# Reading a minibinder's interface with PucB, substitution by substitution

Let's begin with an arginine. It sits on a helix of the purine catabolism protein PucB from Cognatishimia, with aspartate-bearing loops nearby, and it marks the site for our 66-residue minibinder.

Here is the target: MKTIGILLAAGKSQRFGPEDKLLSTYQGQPLCRYAAEAMRASDADGLVVCISNPSLEPEFDGFQVTRCGGLQSDSLKAGIKAAIALNADRILVALADMPHITTGTLNTLLETKASLAACTKNGNRPTVPALFDHTYFDALLKLEGDQGARMLLQQVAAENMVQISPVEAFDVDTQADLSGPQA

And here is the starting binder: QYYLPPEARRRLEELDREMGQELGPLFARHAGQPDGWYVSERELRILRAAVRRAARRIAREAEARQ

Predicted starting complex, target first:
């Protein structure tokens, strides 16, 4: 069974401003390096990253780079198509703006026998990182807009949720967030 | 920094070709060094992670045949 990690790094945030937050310094290095390092160290069989800013490419050695047009739904679809071309049976989806996601959490998801597994902060609402097996690929490729993947995540059974802390779930969306999760 | 002799470089390039050429940009940044490479600590971690990933895939493929 082959699992391809997909790191989504094409998103823009208007609340962050015109700069690319993923190249902004977070705790001494570019923000995107944290999630990239966690994914490289994981038990995934291959790695894909989805970017729209070509200046990000040097940060993703060890990933197959897929470029997309900057729409978030296009980013995930491009990643899935690349994973299918790599003969993926499953995908593990993570976001490059979540700098505290750990390799341990990714590996716990990778150990699942279920068709769908996801993280949760509070036991009720599933979130990324998440694992989808091939039975979800057609539905994921048909998504319109950003909300469809979240609707599919609602199908995750409670026993297939991996608890993560608010620190691990923290994502950078504003300039103030570069100071860390207690801002 | 760390030194990678030419034969280690060649073996890593062969492994990467089998893994889908994920390390092409890293190799390209060192192309001006005709013998071995001097790599940073970060680059060495990236190379080690790629080797670990290849080994895990080989082991899983072998287990799946049983």
């Amino acid at each position: 069974m082959k699992t391809i990690g997909i790191l989504l790094a094409a998103g823009k945030s208007q609340r962050f401003g015109p700069e690319d937050k993923l190249l902004s310094t977070y705790q001494g290095q570019p923000l995107c390096r944290y999630a990239a390092e966690a994914m490289r160290a994981s038990d995934a069989d291959g790695l894909v990253v989805c970017i729209s800013n070509p200046s990000l490419e040097p940060e993703f050695d060890g990933f197959q780079v897929t470029r997309c047009g900057g729409l978030q739904s296009d980013s995930l679809k491009a990643g899935i198509k690349a994973a299918i071309a790599l003969n993926a049976d499953r995908i593990l989806v993570a976001l490059a703006d979540m700098p505290h996601i750990t390799t341990g959490t990714l590996n716990t998801l990778l150990e699942t026998k279920a068709s769908l597994a996801a993280c949760t902060k509070n036991g009720n609402r599933p979130t990324v990182p998440a694992l989808f097996d091939h039975t979800y690929f057609d539905a994921l490729l048909k998504l319109e807009g950003d909300q469809g993947a979240r609707m599919l995540l609602q199908q995750v059974a409670a026993e297939n949720m991996v608890q993560i802390s608010p620190v691990e779930a923290f994502d950078v969306d504003t300039q103030a967030d570069l100071s860390g999760p207690q801002a | 920094q760390y030194y990678l002799p030419p034969e280690a470089r060649r073996r890593l390039e062969e492994l990467d070709r089998e893994m889908g050429q994920e390390l092409g940009p890293l190799f390209a940044r060192h192309a001006g060094q005709p013998d071995g490479w001097y790599v940073s600590e970060r680059e060495l971690r990236i190379l080690r992670a790629a080797v670990r990933r290849a080994a895990r895939r080989i082991a899983r493929e072998a287990e799946a045949r049983q």

Every structure and binding outcome you will see is computed by structure prediction, not measured.

That arginine is the target's Arg40, and the binder's third helix lies against it, extending arginines toward the target's Glu37, Glu59, Asp43 and Asp45. The binder's second helix meets the target's Asp61. We compare each variant with the current lead, initially the starting design.

## R53L + R56Q

With the current lead as the baseline, R53L + R56Q sharply lowers predicted affinity. On the binder's third helix, Arg53 hydrogen-bonds to the backbone of the target's Arg40, and Arg56 forms a salt bridge with the target's Asp43. Leucine cannot donate a side-chain hydrogen bond, and glutamine has no charge. Either loss could explain why the variant finds no reliable placement.

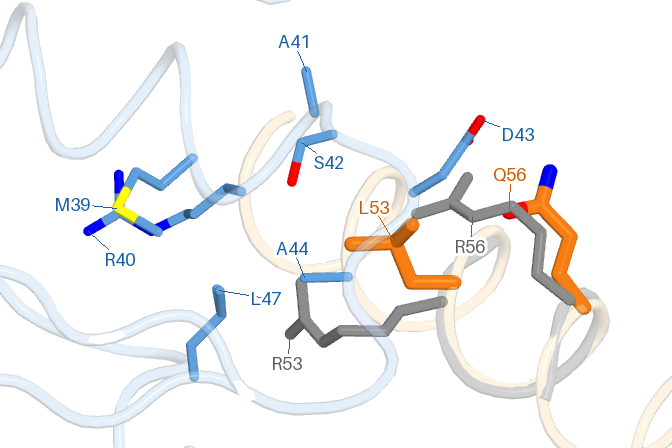
R53L + R56Q laid onto the earlier pose near the target's Arg40 and Asp43, with old side chains gray, new ones orange and target residues blue. Throughout, dashed lines are the polar contacts of just the one model drawn; the text counts only contacts that most of the models share.

## R42K + R57Y + R60G

Swapping in R42K + R57Y + R60G is expected to leave a much weaker binder. Along the third helix, Arg42 pairs with the target's Glu59, Arg60 pairs with its Asp45, and Arg57 sits near its like-charged Lys2. Tyrosine might relieve that repulsion, but glycine gives up a salt bridge and tends to loosen helices. No dependable pose emerges.

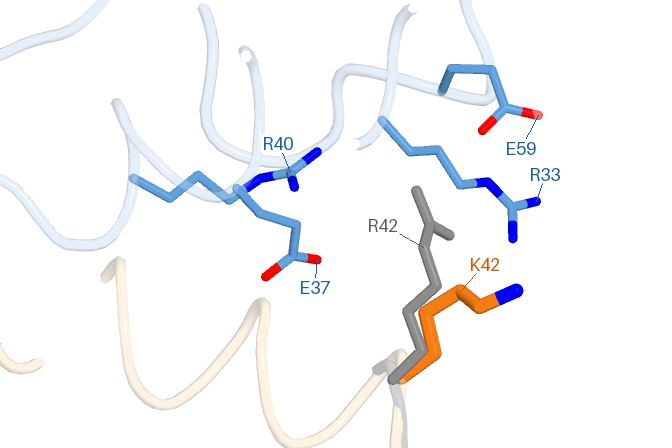
R42K laid onto the earlier pose, beside the target's Arg33, Glu37, Arg40 and Glu59.

## E22R + R60Y

The E22R + R60Y variant's predicted binding falls far short of the current lead's, and its position is uncertain. Glu22, in a binder loop, packs against the target's Gly62 and Phe63 and makes a backbone hydrogen bond with Gly62. A long arginine may fit poorly there, while tyrosine at 60 cannot keep the salt bridge to the target's Asp45.

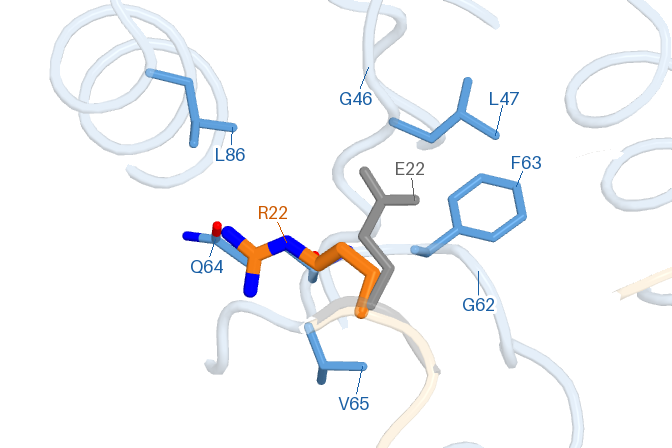
E22R laid onto the earlier pose, near the target's Gly62, Phe63 and Gln64.

## R42E + R53K

Measured against the current lead, R42E + R53K greatly reduces predicted affinity. The binder's position 42 now offers a negative charge to its former partner, the target's Glu59. Lysine at 53 stays positive but lacks the broad guanidinium group that suits backbone carbonyls. With no trustworthy pose, both explanations remain inferences.

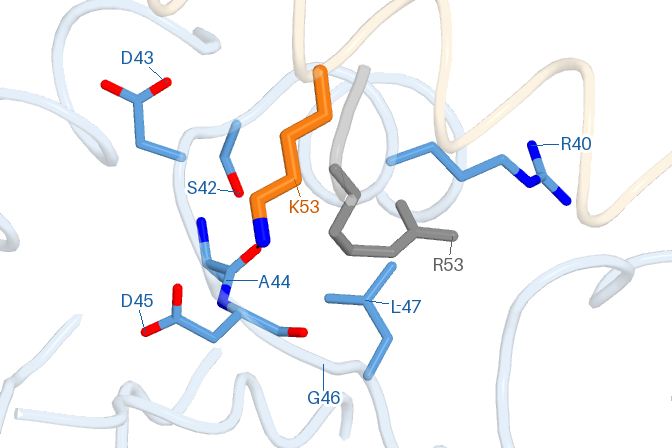
R53K beside the target's Arg40 and the stretch from Ser42 to Leu47.

## E22A + Q33E + P34E

Introducing E22A + Q33E + P34E should, by prediction, give a stronger binder. Notice that Ala22 keeps the backbone hydrogen bond to the target's Gly62 and the packing on Gly62 and Phe63, so these contacts do not need glutamate. Binder loop positions 33 and 34 make no steady target contact before or after, and Arg60 loses its hydrogen bond to the target's Asp43 backbone. The contacts don't explain the gain. We carry all three substitutions forward.

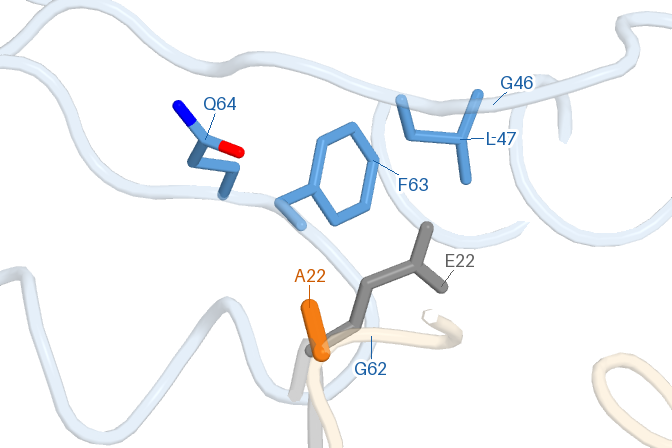
E22A next to the target's Gly62, Phe63 and Gln64.

## R42E + A49P

The R42E + A49P variant's computed binding badly underperforms the current lead, with no settled pose. The charge reversal again faces the target's Glu59. Meanwhile the binder's Ala49, which rests on the target's Arg40, becomes proline. Proline lacks the backbone NH a helix relies on, so it may distort the third helix.

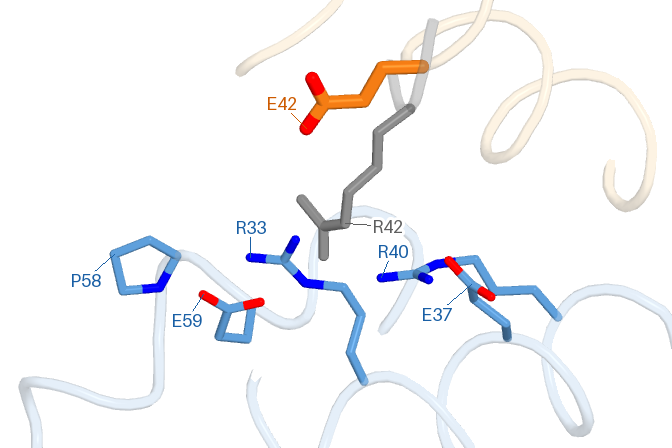
R42E among the target's Arg33, Glu37, Arg40 and Glu59.

## R52K + R60S

Relative to the current lead, R52K + R60S cuts predicted affinity steeply. In this lead, the binder's Arg52 hydrogen-bonds to the target's Ala41 backbone and pairs with its Asp43. Lysine may struggle to do both, and serine at 60 is too short and neutral for a salt bridge to the target's Asp45. The prediction cannot seat this variant confidently.

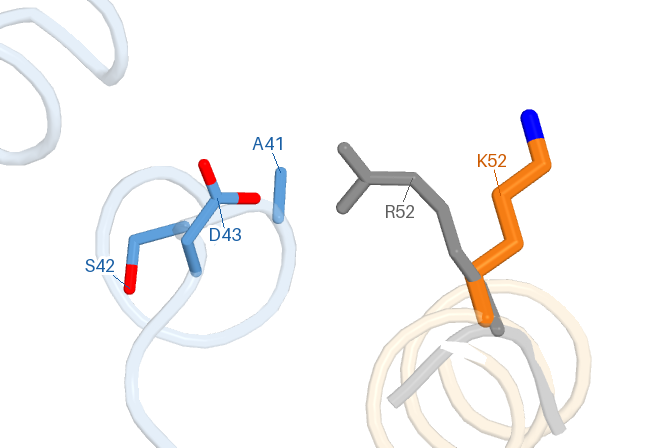
R52K laid onto the earlier pose, facing the target's Ala41, Ser42 and Asp43.

## L26P + R53N + R56K

Putting in L26P + R53N + R56K leaves what is modelled as a far weaker binder, with no clear placement. Proline replaces a second-helix leucine that packs on the target's Asp61. Asparagine probably lacks Arg53's reach to the target's Arg40 backbone, and lysine may not reproduce Arg56's hold on the target's Ser42 backbone and Asp43. We cannot separate these effects.

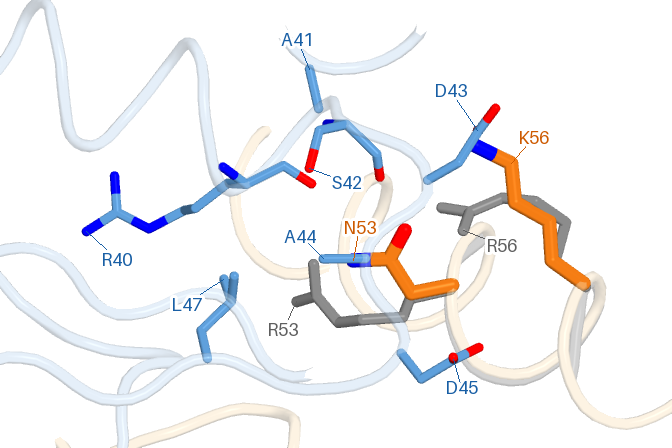
R53N + R56K laid onto the earlier pose, along the target's Arg40 to Asp45.

## R29Y + I46Y + R52H

Predicted binding for R29Y + I46Y + R52H trails the current lead by a wide margin, and the pose is unresolved. The binder's Arg29, on the second helix, forms a salt bridge with the target's Asp61, and Arg52 with its Asp43. Tyrosine and a mostly neutral histidine are poor substitutes. The binder's Ile46 packs on the target's Arg40 and Asp61, where a ring may be too bulky.

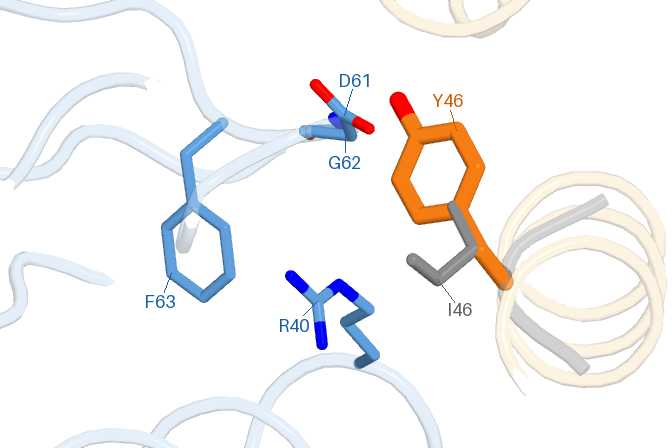
I46Y laid onto the earlier pose, near the target's Arg40, Asp61, Gly62 and Phe63.

## H30R + R48M

Taking the current lead as the baseline, H30R + R48M raises predicted affinity. Neither position, on the second and third helices respectively, touches the target steadily before or after. Elsewhere, the binder's Arg29 gains packing on the target's Pro58, and Arg57 is no longer close to the target's Lys2. The benefit may be indirect, perhaps through how the helices settle. Both substitutions join the lead.

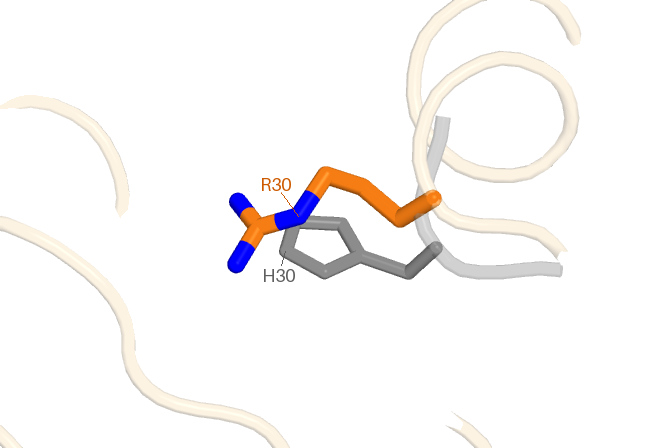
H30R, with no target residue close enough to be drawn.

## A22S + R29E

Swapping in A22S + R29E is predicted to weaken the binder severely, leaving no credible pose. Serine could in principle keep Ala22's backbone bond to the target's Gly62. Glutamate at 29, however, replaces a salt bridge with a negative charge facing the target's Asp61. That is the likelier cause, though the pair doesn't isolate it.

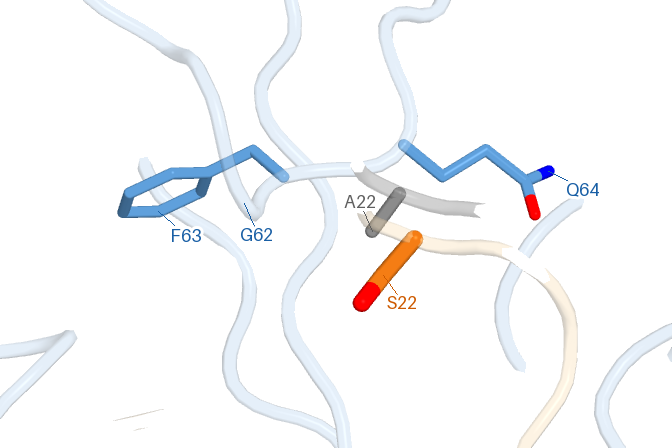
A22S beside the target's Gly62, Phe63 and Gln64.

## L23F + R42K + R52M

The L23F + R42K + R52M variant's modelled binding ranks far below the current lead's. Phenylalanine adds bulk where the binder's Leu23 packs on the target's Asp61, and methionine cannot make Arg52's polar contacts with the target's Ala41 and Asp43. Lysine at 42 keeps the charge, but perhaps not the geometry that engages the target's Glu59. The placement is again doubtful.

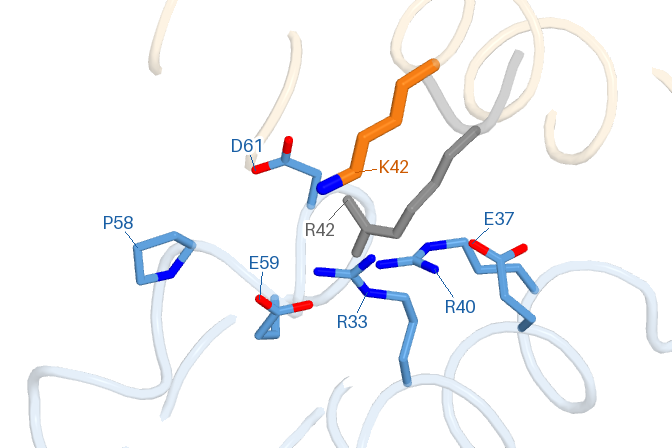
R42K near the target's Arg33, Glu37, Arg40 and Glu59.

## Q21G + A49N

Set against the current lead, Q21G + A49N increases predicted affinity. Asn49 keeps alanine's packing on the target's Arg40 and extends it to Ala41. Binder loop position 21 has no steady contact either way, but nearby Leu23 now also packs on the target's Gly62, possibly because glycine lets the loop adjust. The gain comes even though the binder's Arg57 returns near the target's Lys2. We keep both substitutions, unable to credit either alone.

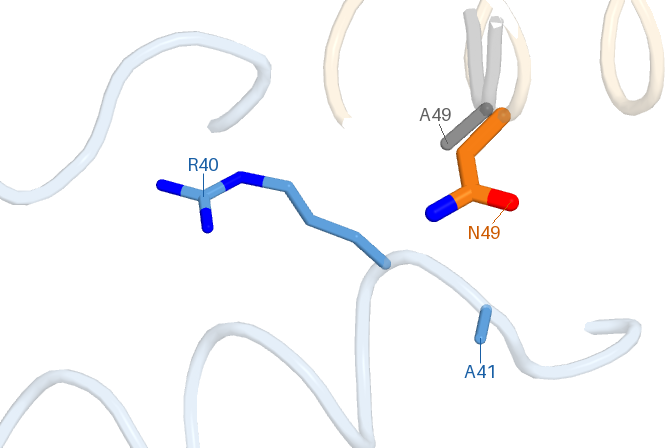
A49N against the target's Arg40 and Ala41.

## R42V + R56V

Bringing in R42V + R56V is expected to make the binder far weaker. In this lead, the binder's Arg42 bridges the target's Glu37 and Glu59, while Arg56 engages both side chain and backbone of the target's Asp43. Valine is short, uncharged and a poor helix former, so it plausibly serves neither spot. No convincing pose survives.

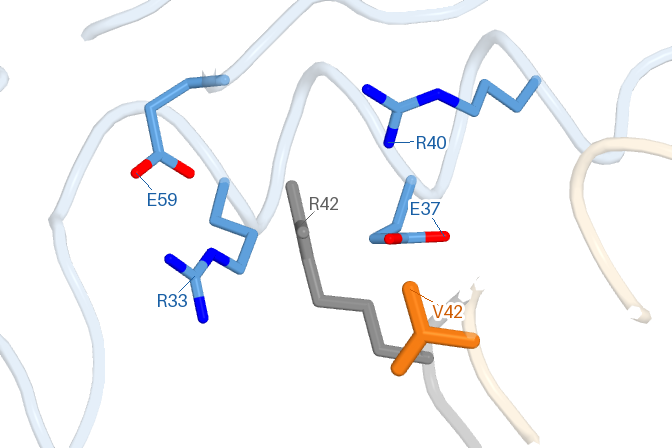
R42V beside the target's Arg33, Glu37, Arg40 and Glu59.

## P25E + R60F

The P25E + R60F variant's predicted binding lags far behind the current lead, with no assured placement. Yet the binder's Pro25, on the second helix, only grazes the target's Asp61, and Arg60 now just brushes its Met1 and Asp45. Such light contacts don't explain so large a drop. A less favorable charge near those aspartates is one possibility.

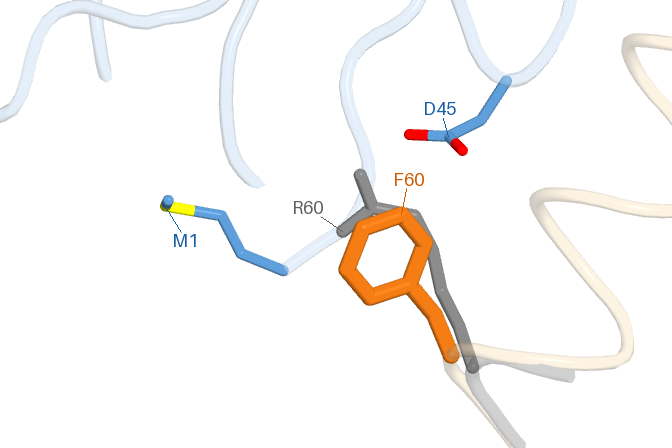
R60F laid onto the earlier pose, near the target's Met1 and Asp45.

## R29Y + R53W

Compared with the current lead, R29Y + R53W lowers predicted affinity drastically. Tyrosine removes the binder's salt bridge to the target's Asp61. Arg53 by now hydrogen-bonds to the backbones of the target's Arg40, Ser42 and Ala44, a network that a rigid tryptophan is unlikely to recreate. The prediction offers no firm pose.

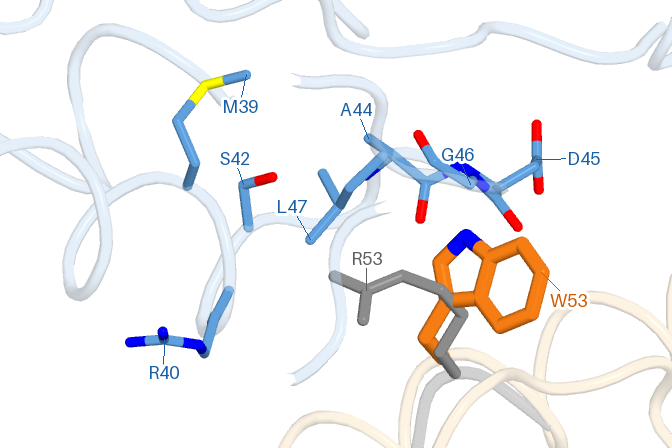
R53W laid onto the earlier pose, near the target's Arg40, Ser42, Ala44 and Leu47.

## What this target wants

The best design carries Q21G + E22A + H30R + Q33E + P34E + R48M + A49N. It is predicted to bind far better than the start, with a confidently modelled interface.

Here is its sequence: QYYLPPEARRRLEELDREMGGALGPLFARRAGEEDGWYVSERELRILMNAVRRAARRIAREAEARQ

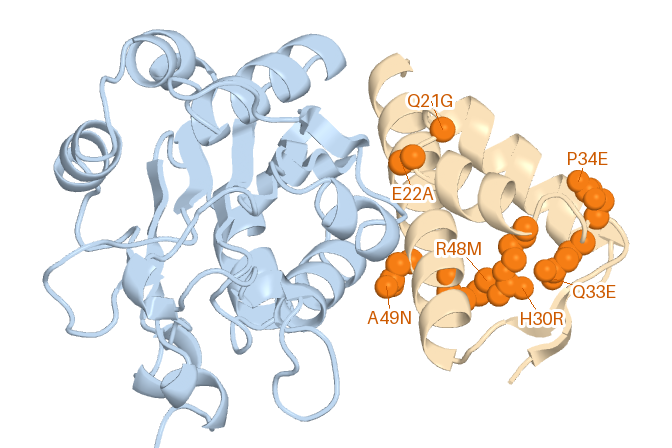
The final complex, with the target pale blue, the binder pale orange and side chains that differ from the start as orange spheres.

So what do the predictions favor? Above all, binder arginines facing the target's acids and backbone: Arg29 at Asp61, Arg42 at Glu37 and Glu59, Arg56 at Asp43, and Arg53 along the backbone from Arg40 to Ala44. The binder's Arg45 also pairs with the target's Glu37, though it is never varied. Keeping Arg52 and Arg60 looks prudent, even though neither is a steady contact in the final model.

Around these charges, the predictions favor modest packing residues: Leu23 and Leu26 on the target's Asp61, Ile46 and Asn49 on its Arg40, and Ala22 with its backbone bonded to the target's Gly62.

They disfavor variants that put acids opposite the target's acids, prolines into the contacting helices, or aromatic rings at the interface, and even those that trade these arginines for lysine. Because substitutions always come in groups here, each preference is an inference. The predicted gains come from leaving the contacting arginines in place and adjusting the residues around them.